# Side-chain requirements for a minibinder against sporulation protein YqfC

The site considered here on YqfC, a sporulation protein from Bacillota, mixes exposed aliphatic and aromatic side chains with charged ones across helix, strand and loop. A binder must cover the nonpolar surface without stranding those charges away from water or a polar partner. All structures and binding effects described here are computed; none is measured.

Target sequence, possibly a single domain of the protein: MRKTKREKLAELFEMPKEVVLDTPKVTIYNNNQLCIENHGGIIEYTDEHISLKTIEKTISINGKNLELRVITDIDVQIEGEISKIEWGN

Starting 70-residue minibinder: SKTLIPDILKEDIELVVEIANERYENPIFIVVAEYGGETVIPKGKTAKEILEALKDVPDTVTVKIFILVN

Backbone model:
């Protein structure tokens, strides 16, 4: 019995997620660019709000015209009009 | 929460979206495509929205899909 392409793709949904154990590092460039290293995943992404998990607390970014310019398993680069950055649960 | 689906072909996005909709309520998709020295990161609720944003990217380029639920 051979797996179909659909079955192979469905198996990817069940793979264990890697856990990020390093402390998050937030770097702000200028007034409209933000980089986060060692994020644990995106929780929410809208034009006005982006939030991410970390090993410690959720990082929440509020603003306008927020866009992800880079996203990997570990790194995120956000551009836009940033008004508030908050650590909290 | 979110789920990362790494290294799938652009041509497979529609099928991944179908599978995600069977498993999750109202998923939102963030797709990362790198082609020609550029990075395009569209977000959307349907495969149609995503594929239109990726229209200049060849079907055989591999992408990553982040799936946001709730």
């Amino acid at each position: 019995m051979r797996k179909t392409k659909r079955e192979k793709l469905a198996e990817l949904f069940e793979m264990p997620k890697e856990v990020v154990l390093d402390t998050p590092k937030v770097t702000i460039y200028n007034n409209n660019q933000l980089c986060i290293e060692n994020h644990g995943g995106i929780i929410e992404y809208t034009d006005e709000h982006i939030s991410l998990k970390t090993i410690e607390k959720t990082i929440s970014i509020n603003g306008k015209n927020l866009e992800l310019r880079v996203i990997t398993d570990i790194d995120v680069q956000i551009e836009g009009e940033i008004s508030k950055i908050e650590w909290g649960n | 929460s979110k789920t990362l689906i790494p290294d799938i072909l652009k041509e497979d996005i529609e099928l991944v979206v179908e599978i995600a909709n069977e498993r999750y309520e109202n998923p939102i998709f963030i797709v990362v495509a790198e082609y020609g020295g550029e990075t395009v990161i569209p977000k959307g609720k349907t495969a149609k929205e995503i594929l239109e944003a990726l229209k200049d990217v060849p079907d055989t380029v591999t992408v990553k899909i982040f799936i946001l639920v709730n």

In the starting model, binder helix 1 lies against target K5, R6, L9 and F13, while the binder's strands and loops reach target K17, I42, Y45 and L68 to I71. Each round mutates the template, meaning the best binder so far.

## Round 1: I41V

Consider I41V, which shortens a binder loop residue resting on target R69, V70 and I71. Relative to the template, predicted affinity is lowered, and the mutation is dropped. The variant has no reliably modelled pose, so it is only an inference that the missing methyl group contributes to packing.

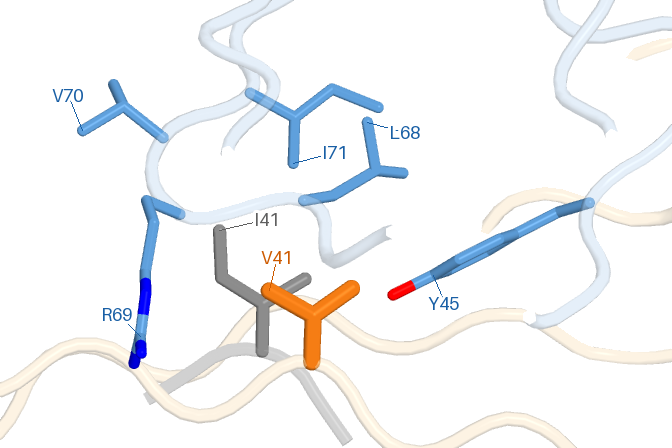
I41V beside target Y45 and L68 to I71, with the old side chain gray, the new one orange and target residues blue. Dashes in these pictures mark polar contacts in a single prediction; a bond that most other predictions lack is treated as absent in the text.

## Round 2: A20I/R23V/I30Y

In binder helix 1, A20 and R23 contact target F13, and R23 also pairs with target E14. Binder I30, in strand 2, meets target Y45 and L68. Given A20I/R23V/I30Y, binding is expected to be diminished, and the template stands. The pose is uncertain. Added bulk at 20 or 30 may crowd the interface, but this cannot be separated from removal of the arginine.

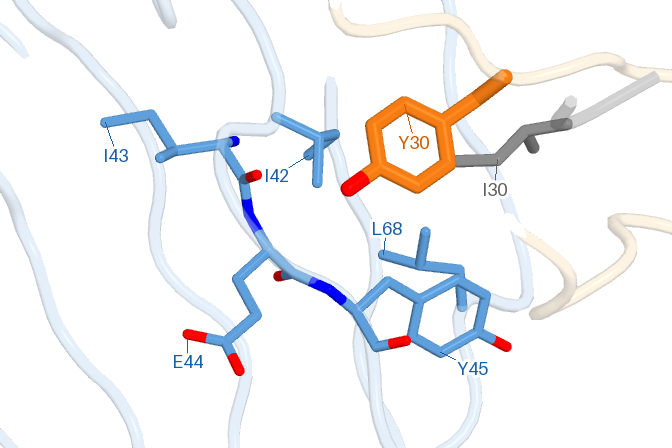
I30Y with target I42 to Y45 and L68.

## Round 3: L15V/R23M

The binder is altered by L15V/R23M. Its L15 lies along target K5, R6 and L9, and its R23 engages target F13 and E14. Its predicted grip is loosened, so neither mutation is kept.

Binder V15 retains target R6 and L9 but no longer reaches K5. Binder M23 still covers target F13 but cannot form the salt bridge to E14, and binder K2 loses its backbone hydrogen bond to target K17. Any of these losses could contribute.

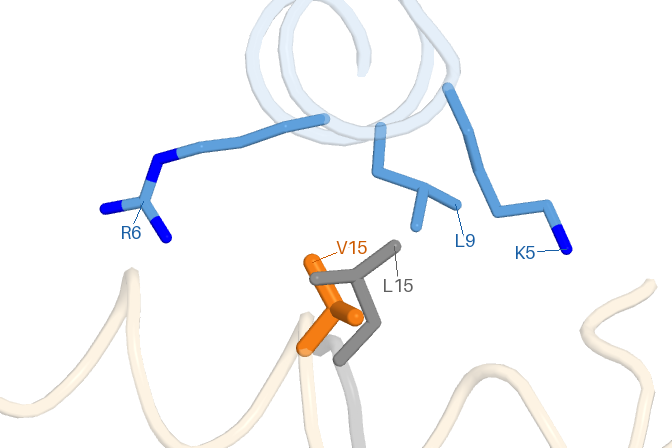
L15V with target K5, R6 and L9.

## Round 4: P6A/I8R/I41L

Consider P6A/I8R/I41L. In binder strand 1, P6 grazes target L12 and I8 grazes target L9 and L12; binder I41 rests on target R69 to I71. Computed affinity falls below that of the template, which is retained. No dependable pose emerges. Together with round 1, this is compatible with a preference for isoleucine at 41, although the strand mutations could equally be responsible.

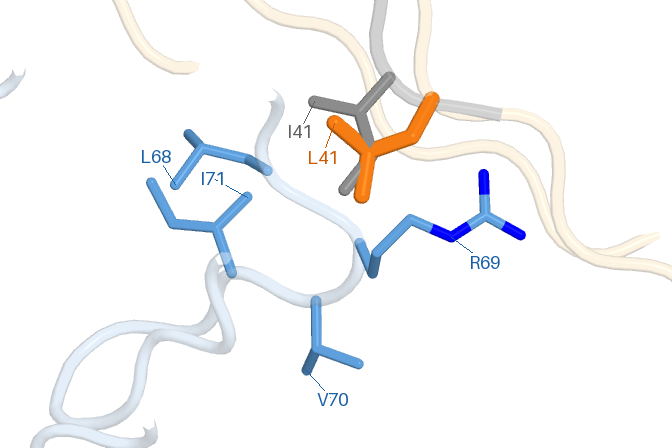
I41L with target L68, R69, V70 and I71.

## Round 5: A20K/L68M

Binder A20 sits against target F13, and binder L68, in strand 4, against target I42. Given A20K/L68M, expected binding is greatly diminished, and both are discarded. The variant cannot be placed with confidence. A long, charged lysine plausibly fits poorly where a methyl group meets the ring, though the flexible methionine may also carry a cost.

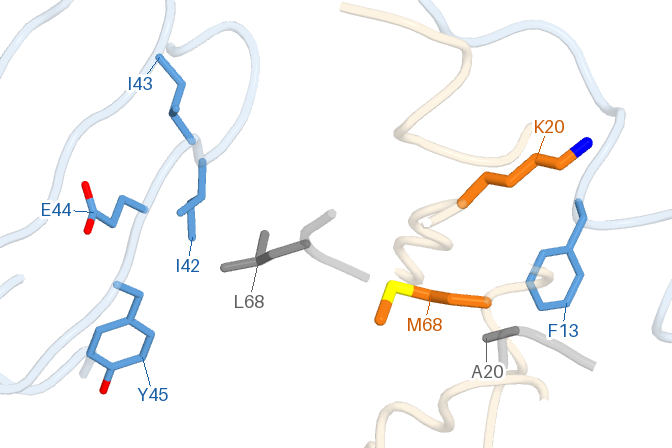
L68M and A20K, overlaid on the earlier design's pose, with target F13 and I42 to Y45.

## Round 6: I30Y/K43M

The binder is altered by I30Y/K43M. Both original residues touch target Y45; binder I30 also meets target L68, and binder loop residue K43 pairs with target D47. The modelled grip is much loosened, and the template stays. No trustworthy pose is available. Methionine cannot keep the ion pair, and tyrosine may be too large at 30, as round 2 also allows.

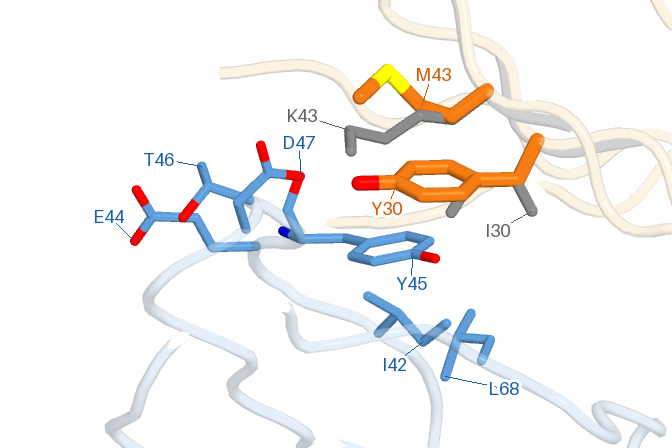
I30Y and K43M, overlaid on the earlier design's pose, near target I42, Y45, D47 and L68.

## Round 7: L15V/V16A/K43L

Consider L15V/V16A/K43L. Binder L15 contacts target K5, R6 and L9, its helical neighbour V16 contacts target L9 and F13, and binder K43 engages target Y45 and D47. Predicted affinity drops sharply, and the set is rejected. The geometry is unresolved, but trimming the helix probably leaves target L9 less well covered, while leucine at 43 offers target D47 no countercharge.

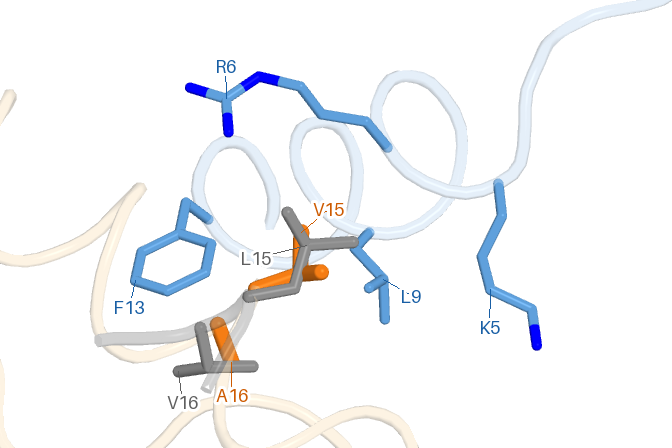
L15V and V16A with target K5, R6, L9 and F13.

## Round 8: K2E

Binder K2, in strand 1, touches target G41 and makes a backbone hydrogen bond to target K17. Given K2E, binding is expected to improve, and the variant becomes the template.

Binder E2 forms a salt bridge with target K17, keeps the G41 contact and hydrogen-bonds to the backbone of target I42. Binder T3 and P6 gain packing against target F13 and M15, respectively. Replacing a like charge near target K17 with an opposite one probably helps seat the strand.

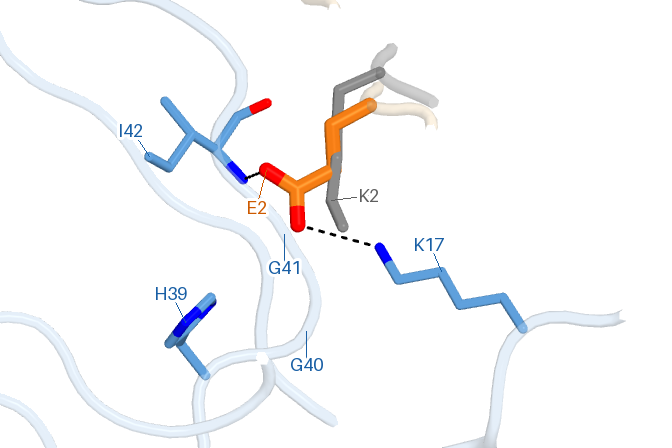
K2E with target K17 and H39 to I42.

## Round 9: D12Y

The binder is altered by D12Y, at a helix 1 aspartate that lies against target K5 and L9 and pairs with the lysine. Its predicted grip is loosened considerably, so the aspartate stays. Although the pose is unreliable, this mutation acts alone: loss of the charge, the bulk of the ring, or both are likely causes.

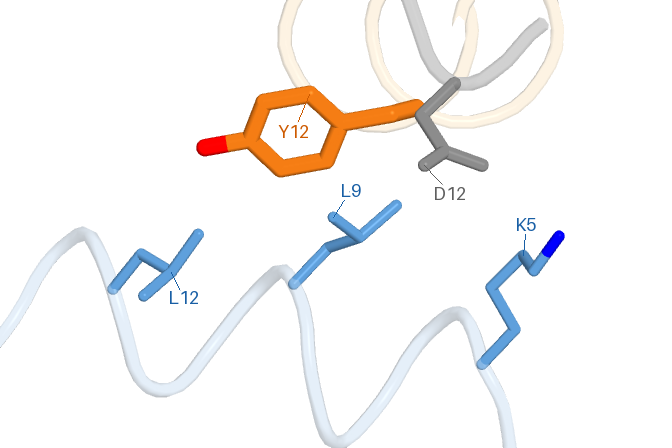
D12Y, overlaid on the earlier design's pose, with target K5, L9 and L12.

## Round 10: E2Y

Consider E2Y, replacing the binder glutamate that engages target K17, G41 and the I42 backbone. Modelled affinity is lowered, and E2 is retained. Tyrosine lies against target K17 and G41 but makes neither the salt bridge nor the hydrogen bond, suggesting that packing alone does not replace these polar interactions.

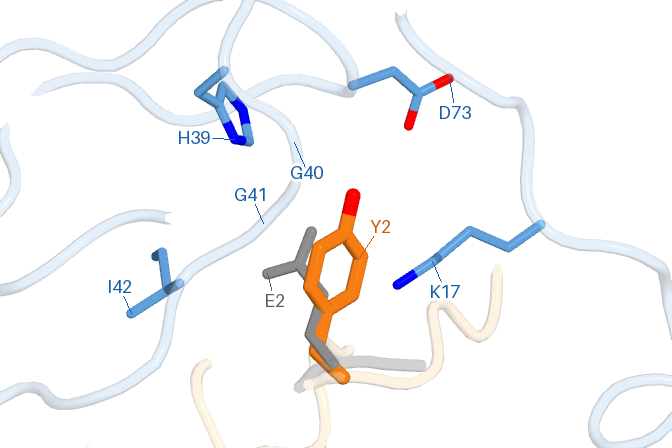
E2Y with target K17, H39 to I42 and D73.

## Round 11: E2V/E11Q/R23N

Binder E2, E11 and R23 form salt bridges with target K17, K5 and E14, respectively, and the arginine also touches target F13. Given E2V/E11Q/R23N, expected binding is strongly diminished, leaving the template in place. No pose is well supported. Cumulative loss of charge pairing is a reasonable explanation, but the individual costs are unknown.

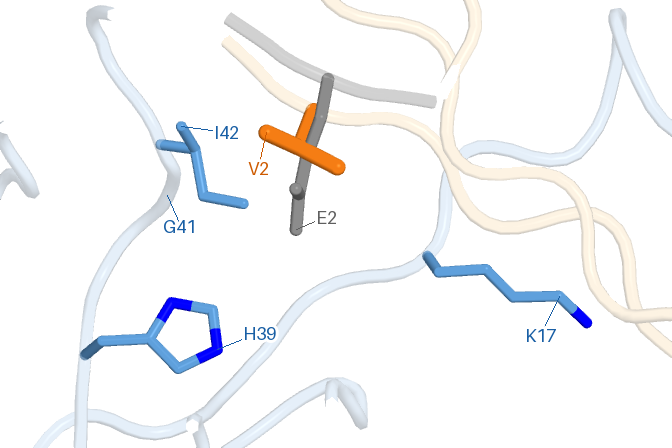
E2V with target K17, H39, G41 and I42.

## Round 12: I5V/I19V/R23P

The binder is altered by I5V/I19V/R23P, all at residues touching target F13. Binder I5 also meets target L12, binder I19 spans target R6, L9 and A10, and binder R23 pairs with target E14. The computed grip is far weaker, and nothing is carried forward. The binding mode is uncertain. The smaller valines may thin the packing, and proline, lacking an amide hydrogen, may distort helix 1.

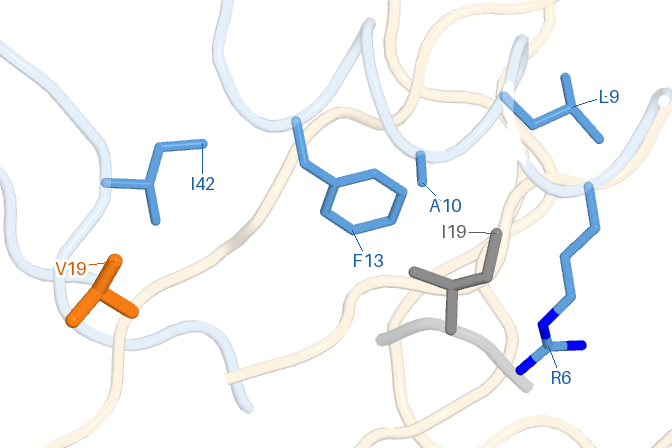
I19V, overlaid on the earlier design's pose, with target R6, L9, A10, F13 and I42.

## Round 13: P6M/I28T

Consider P6M/I28T. Binder P6 rests on target M15, whereas binder I28, in strand 2, has no persistent target contact. Predicted affinity is raised substantially, and both mutations enter the template.

Binder M6 lies against target L12 and F13, while T28 still lacks a steady partner. Strand 1 rearranges: binder S1 gains a backbone hydrogen bond to target K53, binder T3 bonds to the target I42 backbone, and binder L4 replaces T3 on target F13. Binder E2 releases target G41 and I42. Methionine's nonpolar reach and freer backbone may explain the gain, although neither mutation is tested alone.

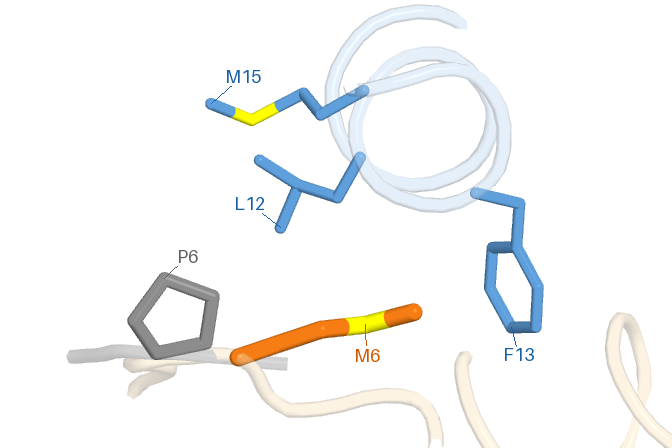
P6M with target L12, F13 and M15.

## Round 14: L4F/V16I/L68Y

Binder L4 touches target F13, binder V16 touches target L9 and F13, and binder L68 now meets target I42 and E44. Given L4F/V16I/L68Y, binding is predicted to improve, and this becomes the template.

Binder F4 spreads over target F13, M15 and P16, binder I16 keeps the valine's partners, and binder Y68 covers target G41 and I42. Binder T3 and I5 now contact target K17, with T3 hydrogen-bonding backbone to backbone. The hydrogen bonds gained in round 13 disappear, as does the packing of binder R23 against target F13. Broader nonpolar coverage probably outweighs these losses, with credit belonging to the set.

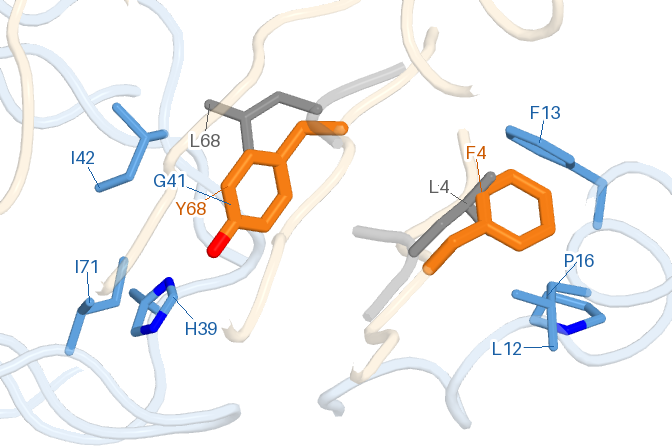
L68Y and L4F, with the old binder overlaid on the new pose, near target F13, P16, G41 and I42.

## Round 15: Y24F

The binder is altered by Y24F, at a loop residue that only brushes target F13. Its predicted grip stays about as it was, and the template keeps Y24. Phenylalanine makes fuller contact with target F13 without evident benefit, so the hydroxyl seems to matter little.

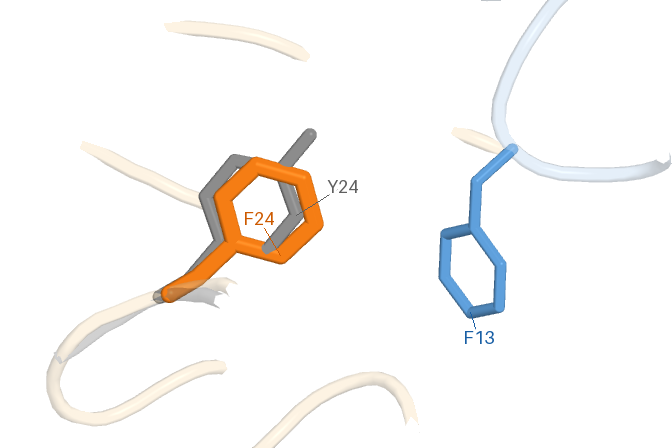
Y24F with target F13.

## Round 16: E22Q/K43W

Consider E22Q/K43W. Binder E22, in helix 1, pairs with target R6. Binder K43 now lies along target Y45 to D47, pairs with target D47 and E67, and hydrogen-bonds to the target L66 backbone. Computed affinity is lowered, and the template stands.

Binder Q22 keeps a hydrogen bond to target R6, while W43 retains only packing against target Y45 and T46. Binder T28 and I30 lose contacts that this template makes with target I42, and T28 loses a hydrogen bond to the target I43 backbone. Neutral replacements appear not to compensate for the ion pairs.

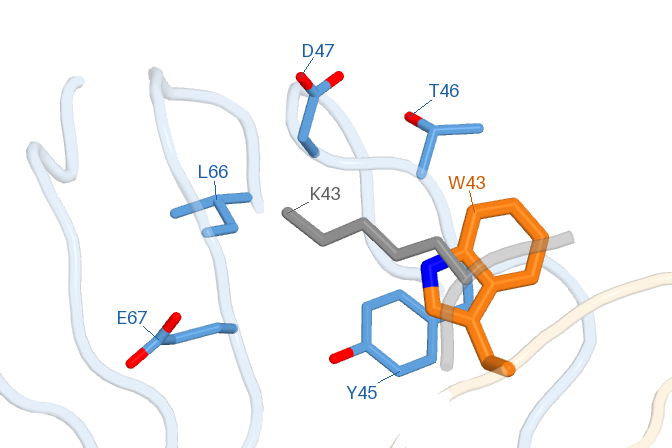
K43W with target Y45, T46, D47, L66 and E67.

## Round 17: E11S/R23Q

Binder E11 pairs with target K5, while binder R23 now merely skims target A10 and F13. Given E11S/R23Q, expected binding is essentially unaltered, and the template is kept. Binder S11 has no lasting contact, and Q23 grazes target F13. The lost salt bridge seems dispensable here, perhaps because binder D12 also pairs with target K5.

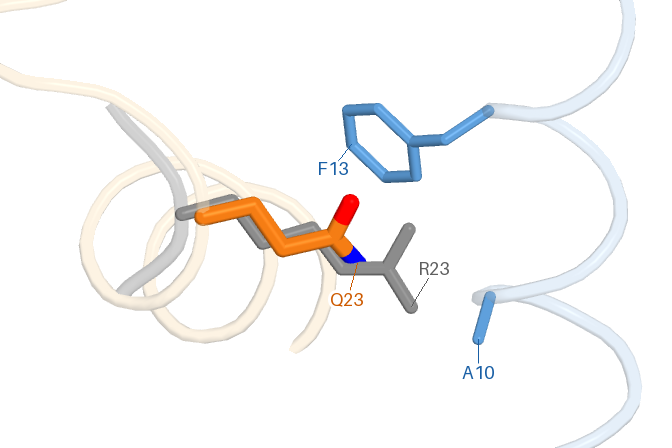
R23Q with target A10 and F13.

## Round 18: Y68I

The binder is altered by Y68I, replacing the ring that covers target G41 and I42. Its modelled grip is loosened, so tyrosine stays.

Binder I68 meets target I42 and I43 but leaves G41. Binder T28 and I30 lose the same contacts as in round 16. Binder S1 and T3 regain their round 13 hydrogen bonds and binder I41 reaches target I71, apparently without offsetting the losses. The ring may help position the neighbouring strands.

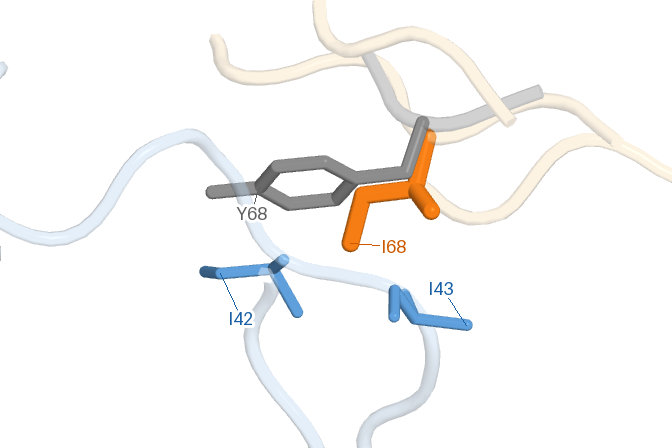
Y68I, with the old binder overlaid on the new pose, beside target I42 and I43.

## The resulting design

The best design is that of round 14, carrying K2E/L4F/P6M/V16I/I28T/L68Y. It is predicted to bind far better than the start, and its interface is modelled with confidence.

Final sequence: SETFIMDILKEDIELIVEIANERYENPTFIVVAEYGGETVIPKGKTAKEILEALKDVPDTVTVKIFIYVN

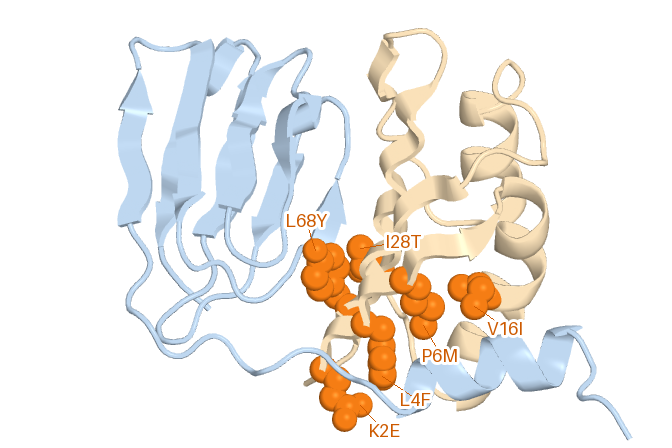
The final complex, with the target pale blue, the binder pale orange and side chains that differ from the start as orange spheres.

## What this target wants from a binder

The predictions favor broad nonpolar coverage of target L9, L12 and F13, supplied by binder F4, M6, L15, I16, I19, I67 and a small A20. At the patch around target I42, Y45 and L68, they favor isoleucine at binder positions 30 and 41 and tyrosine over isoleucine at 68. Many of these preferences rest on combined mutations.

They also favor complementary charges: binder D12 opposite target K5, binder E22 and the untested E18 opposite target R6, and binder K43 opposite target D47 and E67. Glutamate is preferred at binder position 2, although in the final model it contacts only target P16. Binder positions 11, 23 and 24 tolerate the mild substitutions tried in the final template.

The changes to avoid, on these predictions, are shortening the aliphatic contacts, adding bulk at binder positions 12, 20 or 30, removing the charge at 12 or 43, and placing proline in helix 1.